User: The target is an Actinomycetes transmembrane efflux protein: MLRGTVRARGGRPVEDARVTLLDAAGNVVDSLTTEADGSFRFVDLSSGEYTVIAAGYPPVATVLQVAGGGRTERDLLLGHED

The starting antibody Fv, numbered sequentially along its heavy (H:) and light (L:) chains, is: VH: QVQLVQSGAEVKKPGSSVKVSCKASGGSFSRHRTSWVRQAPGQGLEWMGWIIPSVDLTNYAQKFQGRVIITADESSNTAYMELNSLKSEDTAVYYCAKPEQEYDSDTGRKSTIGFAIWGQGTMVTVSS VL: DIVLTQTPLSLPVSLGDQASISCRSSQSVLDSNGDDQLHWYLQKPGQSPKLLIYKASNRFSGVPDRFSGSGSGTDFTLKISRVEAEDLGVYFCSQESPIFRYTFGAGTKLELK

Predicted structure:
């Protein structure tokens, strides 16, 4: 399981942000929008390298390793100038 | 095999917009990145951005952020690149391109291998 | 973004010469899987670029074995063991970041003396 929160600059959670999960080859594994508290969750993931992208202007992305059967948490900060 | 066929050459005035199309055939379109790369006459290559059509996810080079809009139509397997507020320095050949991927059976990993598939290019000339 | 610096910008040769082109990156292009995400392209006059070498040293399908790539991290080299007329054109290195962003070197023009 991979979960986290999308936040704006200043720490506010971002609702309805599109978050897309890509595998190491750049294929879409899953895509969703964040909950009211800015949270997102991807389940049933194989072990491996993934890229998590929150849509934005510009988008924000991070690369992470997912252990098989484990939990991975990442917070994504939508960094933009106000 | 996978082929990318682009729309024809265009002549535009400064301040206007251009929209170039790129139709994919012979391969998967919706779940894969399609990139746009341009080349001014006698100059090098510049990556402009990409789209993944199935999730309408775009990623733009910082230089083009705010001026470029990349879209796709999954029903026709066609990506589009629109460039706004054209200037003479936007005179270039515009390419669409797709990465190819490989599978390593020893590790079970997939990875990309660079832009293996290119469109024929679309010349856009911006002049008064 | 990662800056790629190619040298030389122009490389005059005679047919049959060995040619060597350098690409240096402003930071390592080695990914977490141990792969250098550095690729080489050839663009002949009036044509689209063609992929030659991917991940620093792997020849793409159909590329003659006179082309070889080497290097790791920040310093990369493309070599042509015996230049043929069809090898003339502009060579670009490029990098792919782990978040799938791309930059290109300025190019090296391989041309006859």
């Amino acid at each position: 399981m991979l979960r986290g929160t999308v936040r704006a600059r200043g720490g506010r959670p971002v609702e309805d942000a599109r978050v897309t999960l890509l595998d190491a080859a750049g294929n879409v594994v899953d895509s969703l929008t964040t909950e009211a508290d800015g949270s997102f969750r991807f389940v049933d993931l194989s072990s491996g390298e993934y890229t998590v992208i929150a849509a934005g202007y510009p988008p924000v992305a991070t690369v992470l390793q997912v252990a098989g059967g484990g939990r991975t948490e990442r917070d994504l900060l939508l960094g933009h100038e106000d | 095999q996978v082929q990318l066929v682009q729309s024809g050459a265009e002549v535009k005035k400064p301040g206007s917009s251009v929209k170039v199309s790129c139709k994919a055939s012979g391969g998967s379109f919706s779940r894969h990145r399609t990139s746009w790369v341009r080349q001014a006459p006698g100059q090098g290559l510049e990556w402009m951005g990409w789209i993944i059509p199935s999730v309408d996810l775009t990623n733009y080079a910082q230089k083009f952020q705010g001026r470029v809009i990349i879209t796709a139509d999954e029903s026709s397997n066609t990506a589009y690149m629109e460039l706004n507020s054209l200037k003479s320095e936007d005179t270039a050949v515009y390419y669409c391109a797709k990465p190819e991927q490989e599978y390593d059976s020893d590790t079970g990993r997939k990875s990309t291998i660079g832009f293996a598939i290119w469109g024929q290019g679309t010349m856009v000339t911006v002049s008064s | 973004d990662i800056v790629l610096t190619q040298t030389p910008l122009s490389l005059p040769v005679s047919l049959g010469d060995q040619a060597s082109i350098s690409c240096r990156s402003s930071q390592s292009v080695l990914d977490s899987n141990g792969d250098d995400q550095l690729h080489w392209y050839l663009q002949k006059p009036g044509q689209s670029p063609k992929l030659l070498i991917y991940k620093a040293s792997n020849r793409f399908s159909g590329v003659p074995d006179r082309f070889s790539g080497s290097g790791s991290g920040t310093d990369f080299t493309l070599k042509i063991s015996r230049v043929e007329a069809e090898d003339l054109g502009v060579y670009f290195c490029s990098q792919e970041s782990p978040i799938f962003r791309y930059t290109f070197g300025a190019g090296t023009k391989l041309e006859l003396k």

Reply: All structures and binding outcomes here are computed, not measured.

User: Will H:p.Ile52Leu + L:p.Phe100Ser let the binder engage more strongly? H:Ile52 touches target Leu22 and Val28, while L:Phe100 covers Leu22, Ala25 and Gly26.

Reply: No, it is predicted to engage far less strongly. No reliable pose emerges, though losing the aromatic ring may leave a nonpolar patch uncovered.

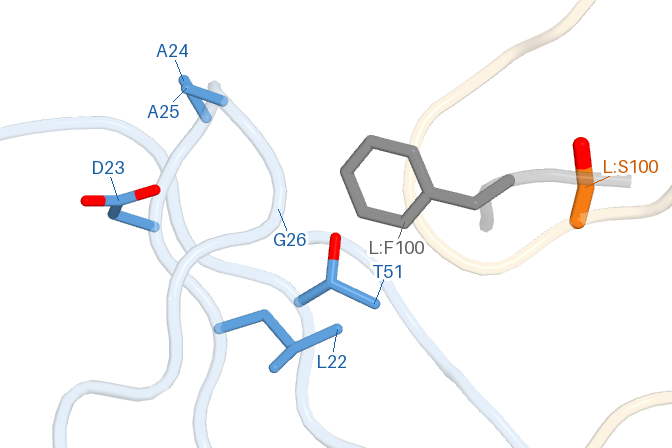
L:p.Phe100Ser is overlaid on the parent's pose, old side chain gray and new orange, with target residues including Leu22, Ala25 and Gly26 blue. Only one of the repeated predictions is pictured each time, with dashes for its possible hydrogen bonds; the discussion ignores those that don't recur across predictions.

User: How does H:p.Ser54Asn + H:p.Val55Leu alter the interaction? H:Ser54 has no lasting contact, and H:Val55 rests against target Val28.

Reply: The predicted interaction is greatly diminished. The larger side chains might crowd CDR-H2, but the pose is too uncertain to tell.

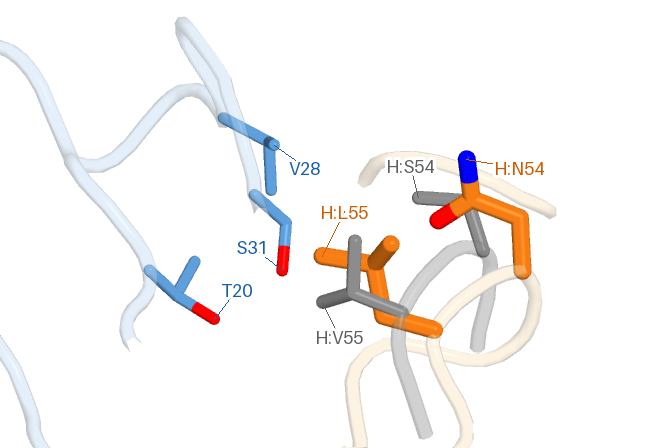
H:p.Ser54Asn + H:p.Val55Leu is shown with target Thr20, Val28 and Ser31.

User: Does H:p.Ile52Val + H:p.Asn59Asp improve on the parent? H:Ile52 meets target Leu22 and Val28, and H:Asn59 meets Pro59.

Reply: No, predicted binding declines sharply, with no dependable pose. Reduced nonpolar contact or the added negative charge could be responsible.

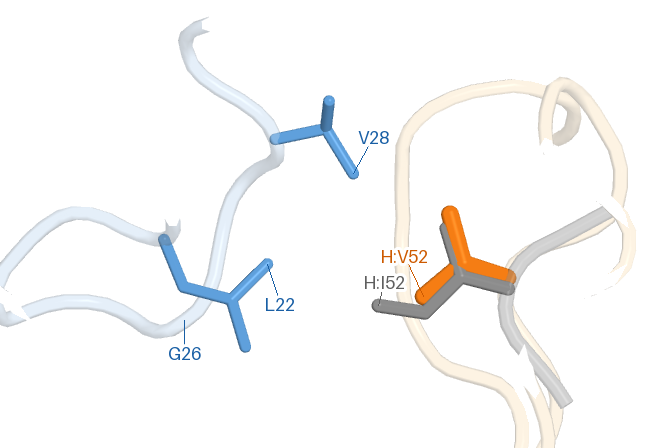
H:p.Ile52Val is shown with target Leu22, Gly26 and Val28.

User: What is the net effect of H:p.Ser111Val + H:p.Thr112Lys? In CDR-H3, H:Ser111 grazes target Ala24 and Ala25, and H:Thr112 sits against Ala25.

Reply: A net gain in predicted binding makes this the parent. H:Val111 only skims target Ala25, but H:Lys112 hydrogen-bonds to the Ala24 backbone and forms a salt bridge with Glu49, which loses its bond to L:Ser32. Lysine's reach and charge plausibly help, although neither swap is tested alone.

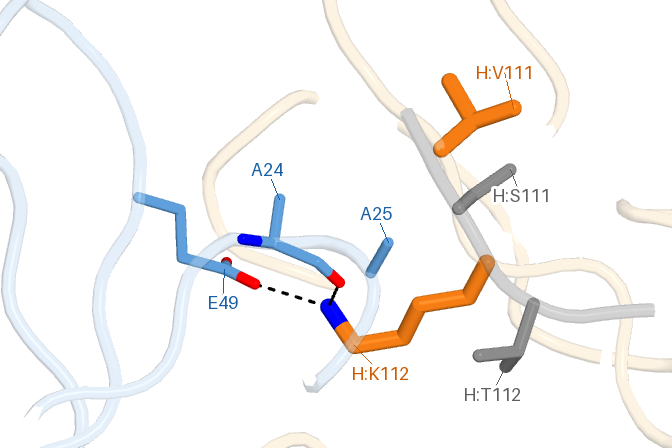
H:p.Ser111Val + H:p.Thr112Lys is shown with target Ala24, Ala25 and Glu49.

User: Does H:p.Arg31Leu + L:p.Phe100His gain or lose affinity? H:Arg31 hydrogen-bonds to target Val28's backbone, and L:Phe100 covers Leu22, Ala25, Gly26 and Thr51.

Reply: It loses much predicted affinity. H:Leu31 hardly reaches target Val28, and L:His100 keeps only Gly26. Lost hydrogen bonds and a smaller, more polar ring may both contribute.

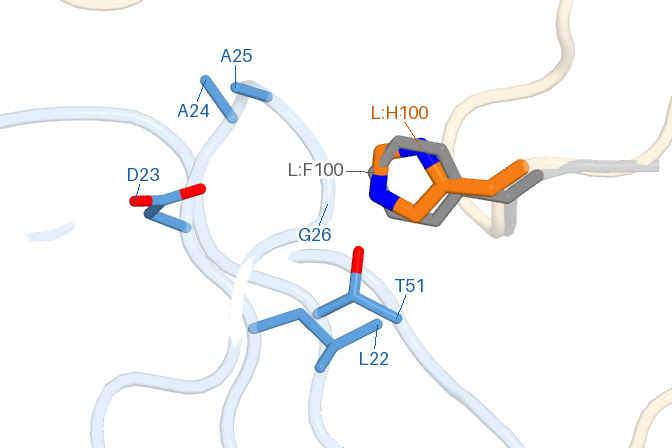
L:p.Phe100His is shown with target Leu22 through Gly26 and Thr51.

User: Will H:p.Asn59Gly + L:p.Asn33Ile engage more strongly? H:Asn59 touches target Pro59, and L:Asn33 hydrogen-bonds to Gln65.

Reply: No, modelled engagement is far weaker. The binder shifts, setting L:Ile33 against target Glu49, Val63 and Leu64, while heavy-chain contacts with Pro59, Ile53 and Thr20 are lost. L:Asp35 also approaches target Glu49, where like charges probably repel.

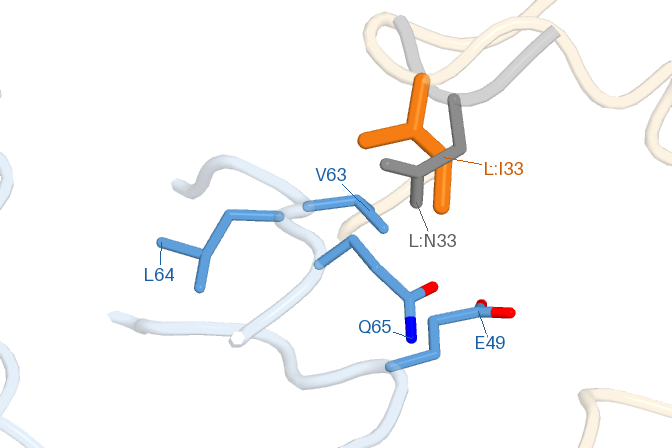
L:p.Asn33Ile is shown with target Glu49, Val63, Leu64 and Gln65, the parent overlaid on the new pose.

User: How does H:p.Gln101His + H:p.Lys112His alter the interaction? H:Gln101 hydrogen-bonds to target Asn27, and H:Lys112 holds Ala24 and Glu49.

Reply: The predicted interaction is diminished. In a shifted pose, both histidines touch target Ala24, and the H:His112 backbone bonds to Glu49. The Asn27 bond is gone, and histidine, shorter and mostly neutral, probably cannot replace lysine's salt bridge.

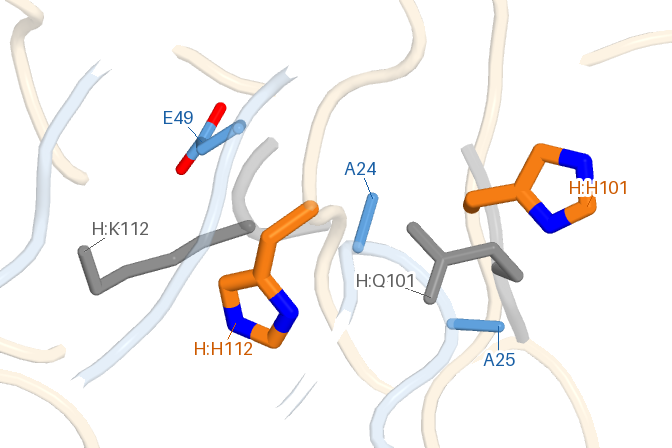
H:p.Gln101His + H:p.Lys112His is shown with target Ala24, Ala25 and Glu49, the parent overlaid on the new pose.

User: Does H:p.His32Leu + H:p.Arg33Tyr improve binding? H:His32 hydrogen-bonds to target Asn27, and H:Arg33 to the Ala25 and Gly26 backbones.

Reply: No, predicted binding declines. The pose moves, with H:Leu32 against target Gly26 and H:Tyr33 finding no stable partner. This target loop seems to prefer hydrogen bonding to nonpolar bulk.

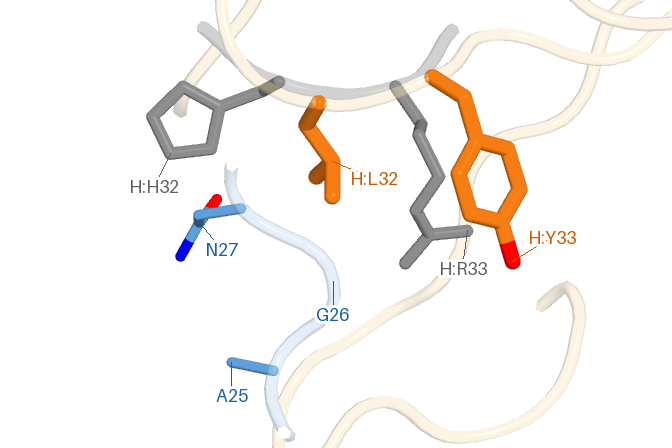
H:p.His32Leu + H:p.Arg33Tyr is shown with target Ala25, Gly26 and Asn27.

User: What is the net effect of H:p.His32Gln + L:p.Asp35Asn? H:His32 bonds to target Asn27, while L:Asp35 has no consistent contact.

Reply: A net gain in binding is predicted, so this becomes the parent. H:Gln32 keeps the bond as the pose shifts, H:Val55 gains target Thr20, and H:Leu57 gains Pro59, though H:Arg33 loses its backbone bonds. L:Asn35 brushes target Glu49, so removing a nearby negative charge may help, but the swaps' effects cannot be separated.

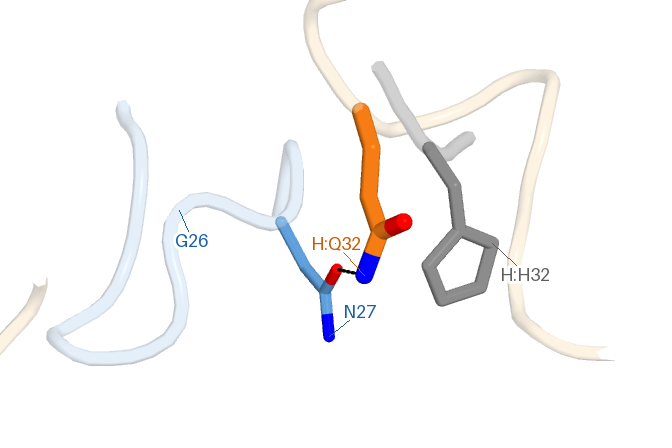
H:p.His32Gln is shown with target Gly26 and Asn27.

User: Does L:p.Ile99Val + L:p.Phe100Asn gain or lose affinity? In CDR-L3, L:Ile99 touches target Ala61 and Val63, and L:Phe100 now covers Leu22, Thr51, Ile53 and Ala61.

Reply: Predicted affinity falls steeply. L:Val99 keeps both contacts, but L:Asn100 only skims the surface, and H:Lys112 loses its salt bridge. A small amide probably suits these largely nonpolar strands poorly.

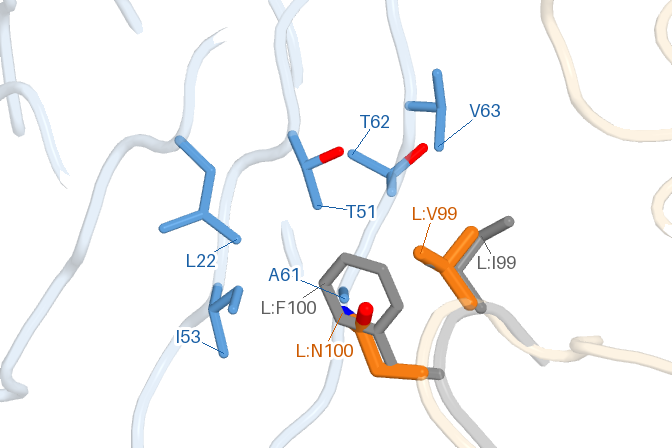
L:p.Ile99Val + L:p.Phe100Asn is shown with target Leu22, Thr51, Ile53 and Ala61 through Val63.

User: Will L:p.Val29Ala + L:p.Pro98Asp engage more strongly? Neither original residue keeps a target contact in this parent.

Reply: No, it is expected to engage less strongly. L:Asp98 reaches target Thr62 and Val63, but L:Asp31 nears target Glu49, which loses its bridge to H:Lys112. Poorer charge pairing may outweigh the added contact.

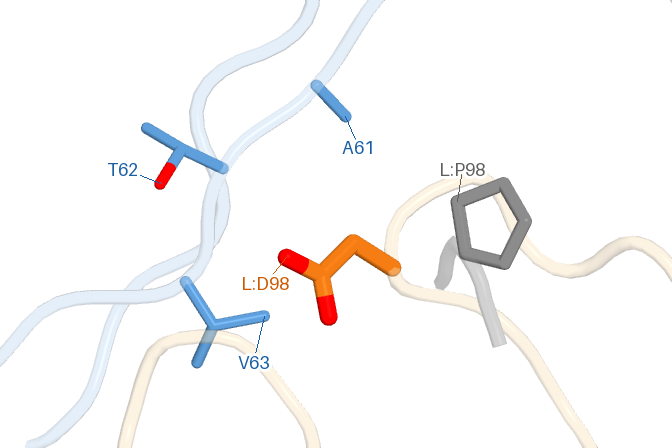
L:p.Pro98Asp is shown with target Ala61, Thr62 and Val63, the parent overlaid on the new pose.

User: How does H:p.Arg31Lys + L:p.Pro98Asp alter the interaction? H:Arg31 touches target Asn27 and Val28, bonding backbone to backbone with the latter; L:Pro98 has no lasting contact.

Reply: The modelled interaction is diminished. H:Lys31 retains target Val28, but it and H:Gln32 lose Asn27, and L:Asp98 finds no partner. L:Asp31 again nears target Glu49, suggesting that the proline helps position the light-chain loops.

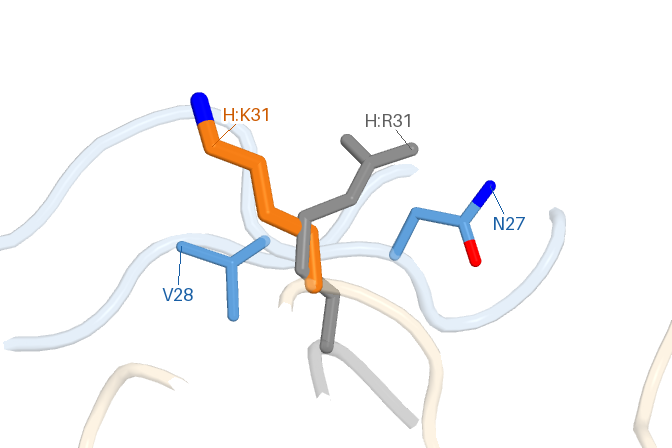
H:p.Arg31Lys is shown with target Asn27 and Val28.

User: Does H:p.Gln101Val + H:p.Arg109Tyr improve binding? H:Gln101 rests on target Ala25, and H:Arg109 grazes Ser47 and Gly48.

Reply: No, predicted binding declines greatly. H:Val101 keeps target Ala25 and H:Tyr109 grazes Ser47, so local contacts explain little. The H:Lys112 salt bridge disappears, which may contribute.

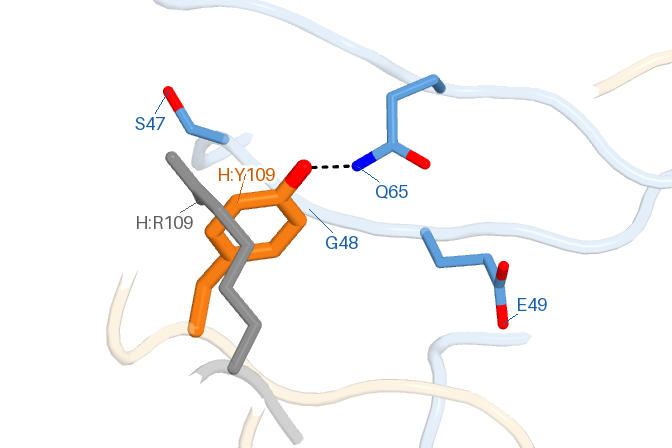
H:p.Arg109Tyr is shown with target Ser47, Gly48, Glu49 and Gln65.

User: What is the net effect of L:p.Ser32Ile + L:p.Ile99Leu? L:Ser32 hydrogen-bonds to target Thr62, Arg74 and the Val63 backbone; L:Ile99 touches Ala61 and Val63.

Reply: A large net loss in binding is predicted. L:Ile32 merely brushes target Val63, and L:Leu99 trades Val63 for Ile53. Isoleucine lacks serine's hydroxyl, so the missing hydrogen bonds are a plausible cost.

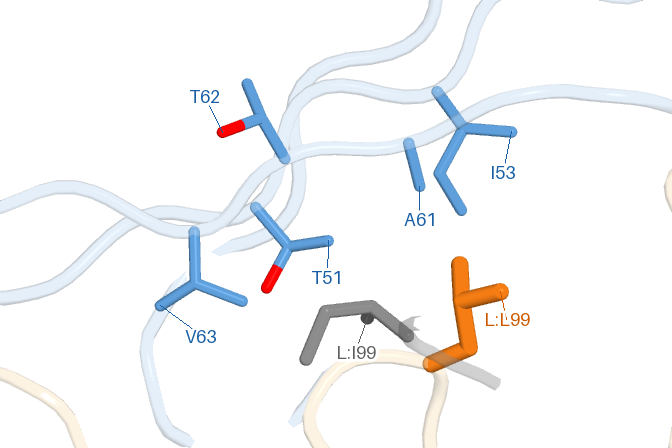
L:p.Ile99Leu is shown with target Thr51, Ile53 and Ala61 through Val63.

User: Does L:p.Asn33Gly + L:p.Arg101Lys gain or lose affinity? L:Asn33 lies against target Val63 and Leu64, and L:Arg101 just reaches Pro58.

Reply: It loses much predicted affinity. L:Gly33 only skims target Glu49 and Gln65, and L:Lys101 makes no stable contact. Glycine removes packing and may loosen CDR-L1.

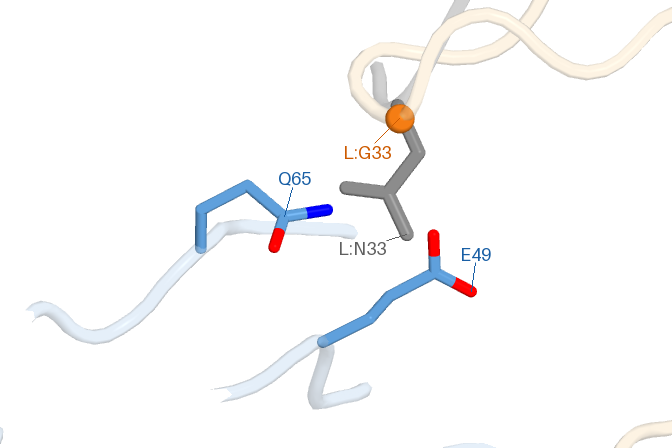
L:p.Asn33Gly is shown with target Glu49 and Gln65, the parent overlaid on the new pose.

User: Will H:p.Leu57Phe + H:p.Thr58Trp engage more strongly? H:Leu57 nestles against target Ile53, Ala55 and Pro59, and H:Thr58 grazes Pro59.

Reply: No, predicted engagement is far weaker. Adjacent aromatic rings may be too bulky, though there is no trustworthy pose to confirm this.

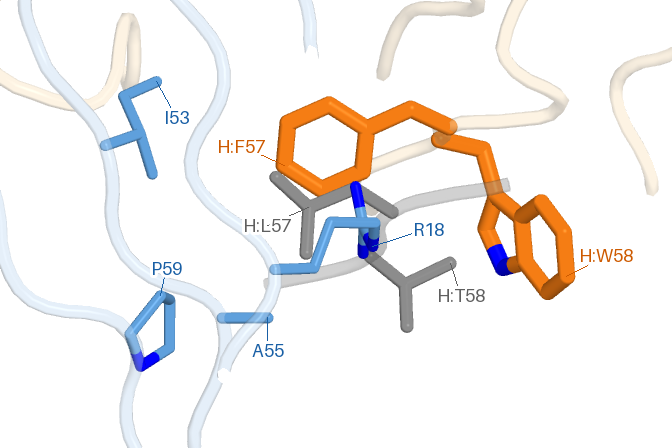
H:p.Leu57Phe + H:p.Thr58Trp is shown with target Arg18, Ile53, Ala55 and Pro59.

User: Which design is best overall?

Reply: It carries H:p.His32Gln + H:p.Ser111Val + H:p.Thr112Lys + L:p.Asp35Asn and is predicted to bind far better than the start, with moderate confidence in its interface: VH: QVQLVQSGAEVKKPGSSVKVSCKASGGSFSRQRTSWVRQAPGQGLEWMGWIIPSVDLTNYAQKFQGRVIITADESSNTAYMELNSLKSEDTAVYYCAKPEQEYDSDTGRKVKIGFAIWGQGTMVTVSS VL: DIVLTQTPLSLPVSLGDQASISCRSSQSVLDSNGNDQLHWYLQKPGQSPKLLIYKASNRFSGVPDRFSGSGSGTDFTLKISRVEAEDLGVYFCSQESPIFRYTFGAGTKLELK

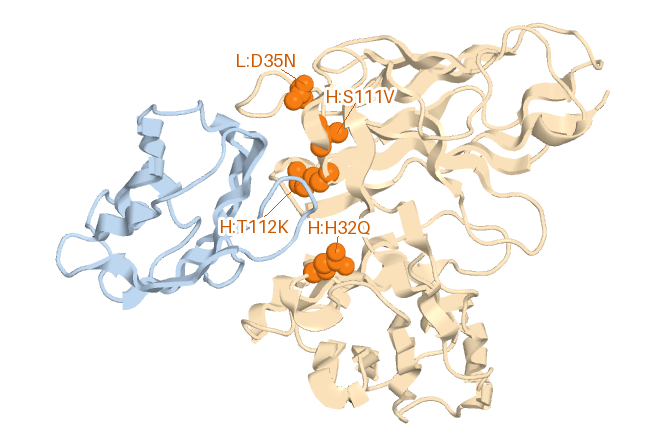
The final complex shows the target pale blue, the binder pale orange and the changed side chains as orange spheres.

User: What does this target want from a binder?

Reply: The predictions favor nonpolar cover for its strands and the adjoining loop: aromatic L:Phe100 over target Leu22, Thr51 and Ile53, branched L:Ile99 on Ala61 and Val63, and aliphatic H:Leu57 on Ile53, Ala55 and Pro59.

Around that patch they favor polar partners: H:Arg31 and H:Gln32 at target Asn27 and Val28, small L:Ser32 bonding to Thr62 and Arg74, and L:Asn33 against Val63 and Leu64. Near target Glu49, they favor long, positive H:Lys112 and neutral L:Asn35.

They disfavor shrinking L:Phe100, adding bulk to CDR-H2, replacing hydrogen-bonding side chains with nonpolar ones, and bringing acidic residues near target Glu49. Because the swaps come in pairs, each single-position preference remains an inference.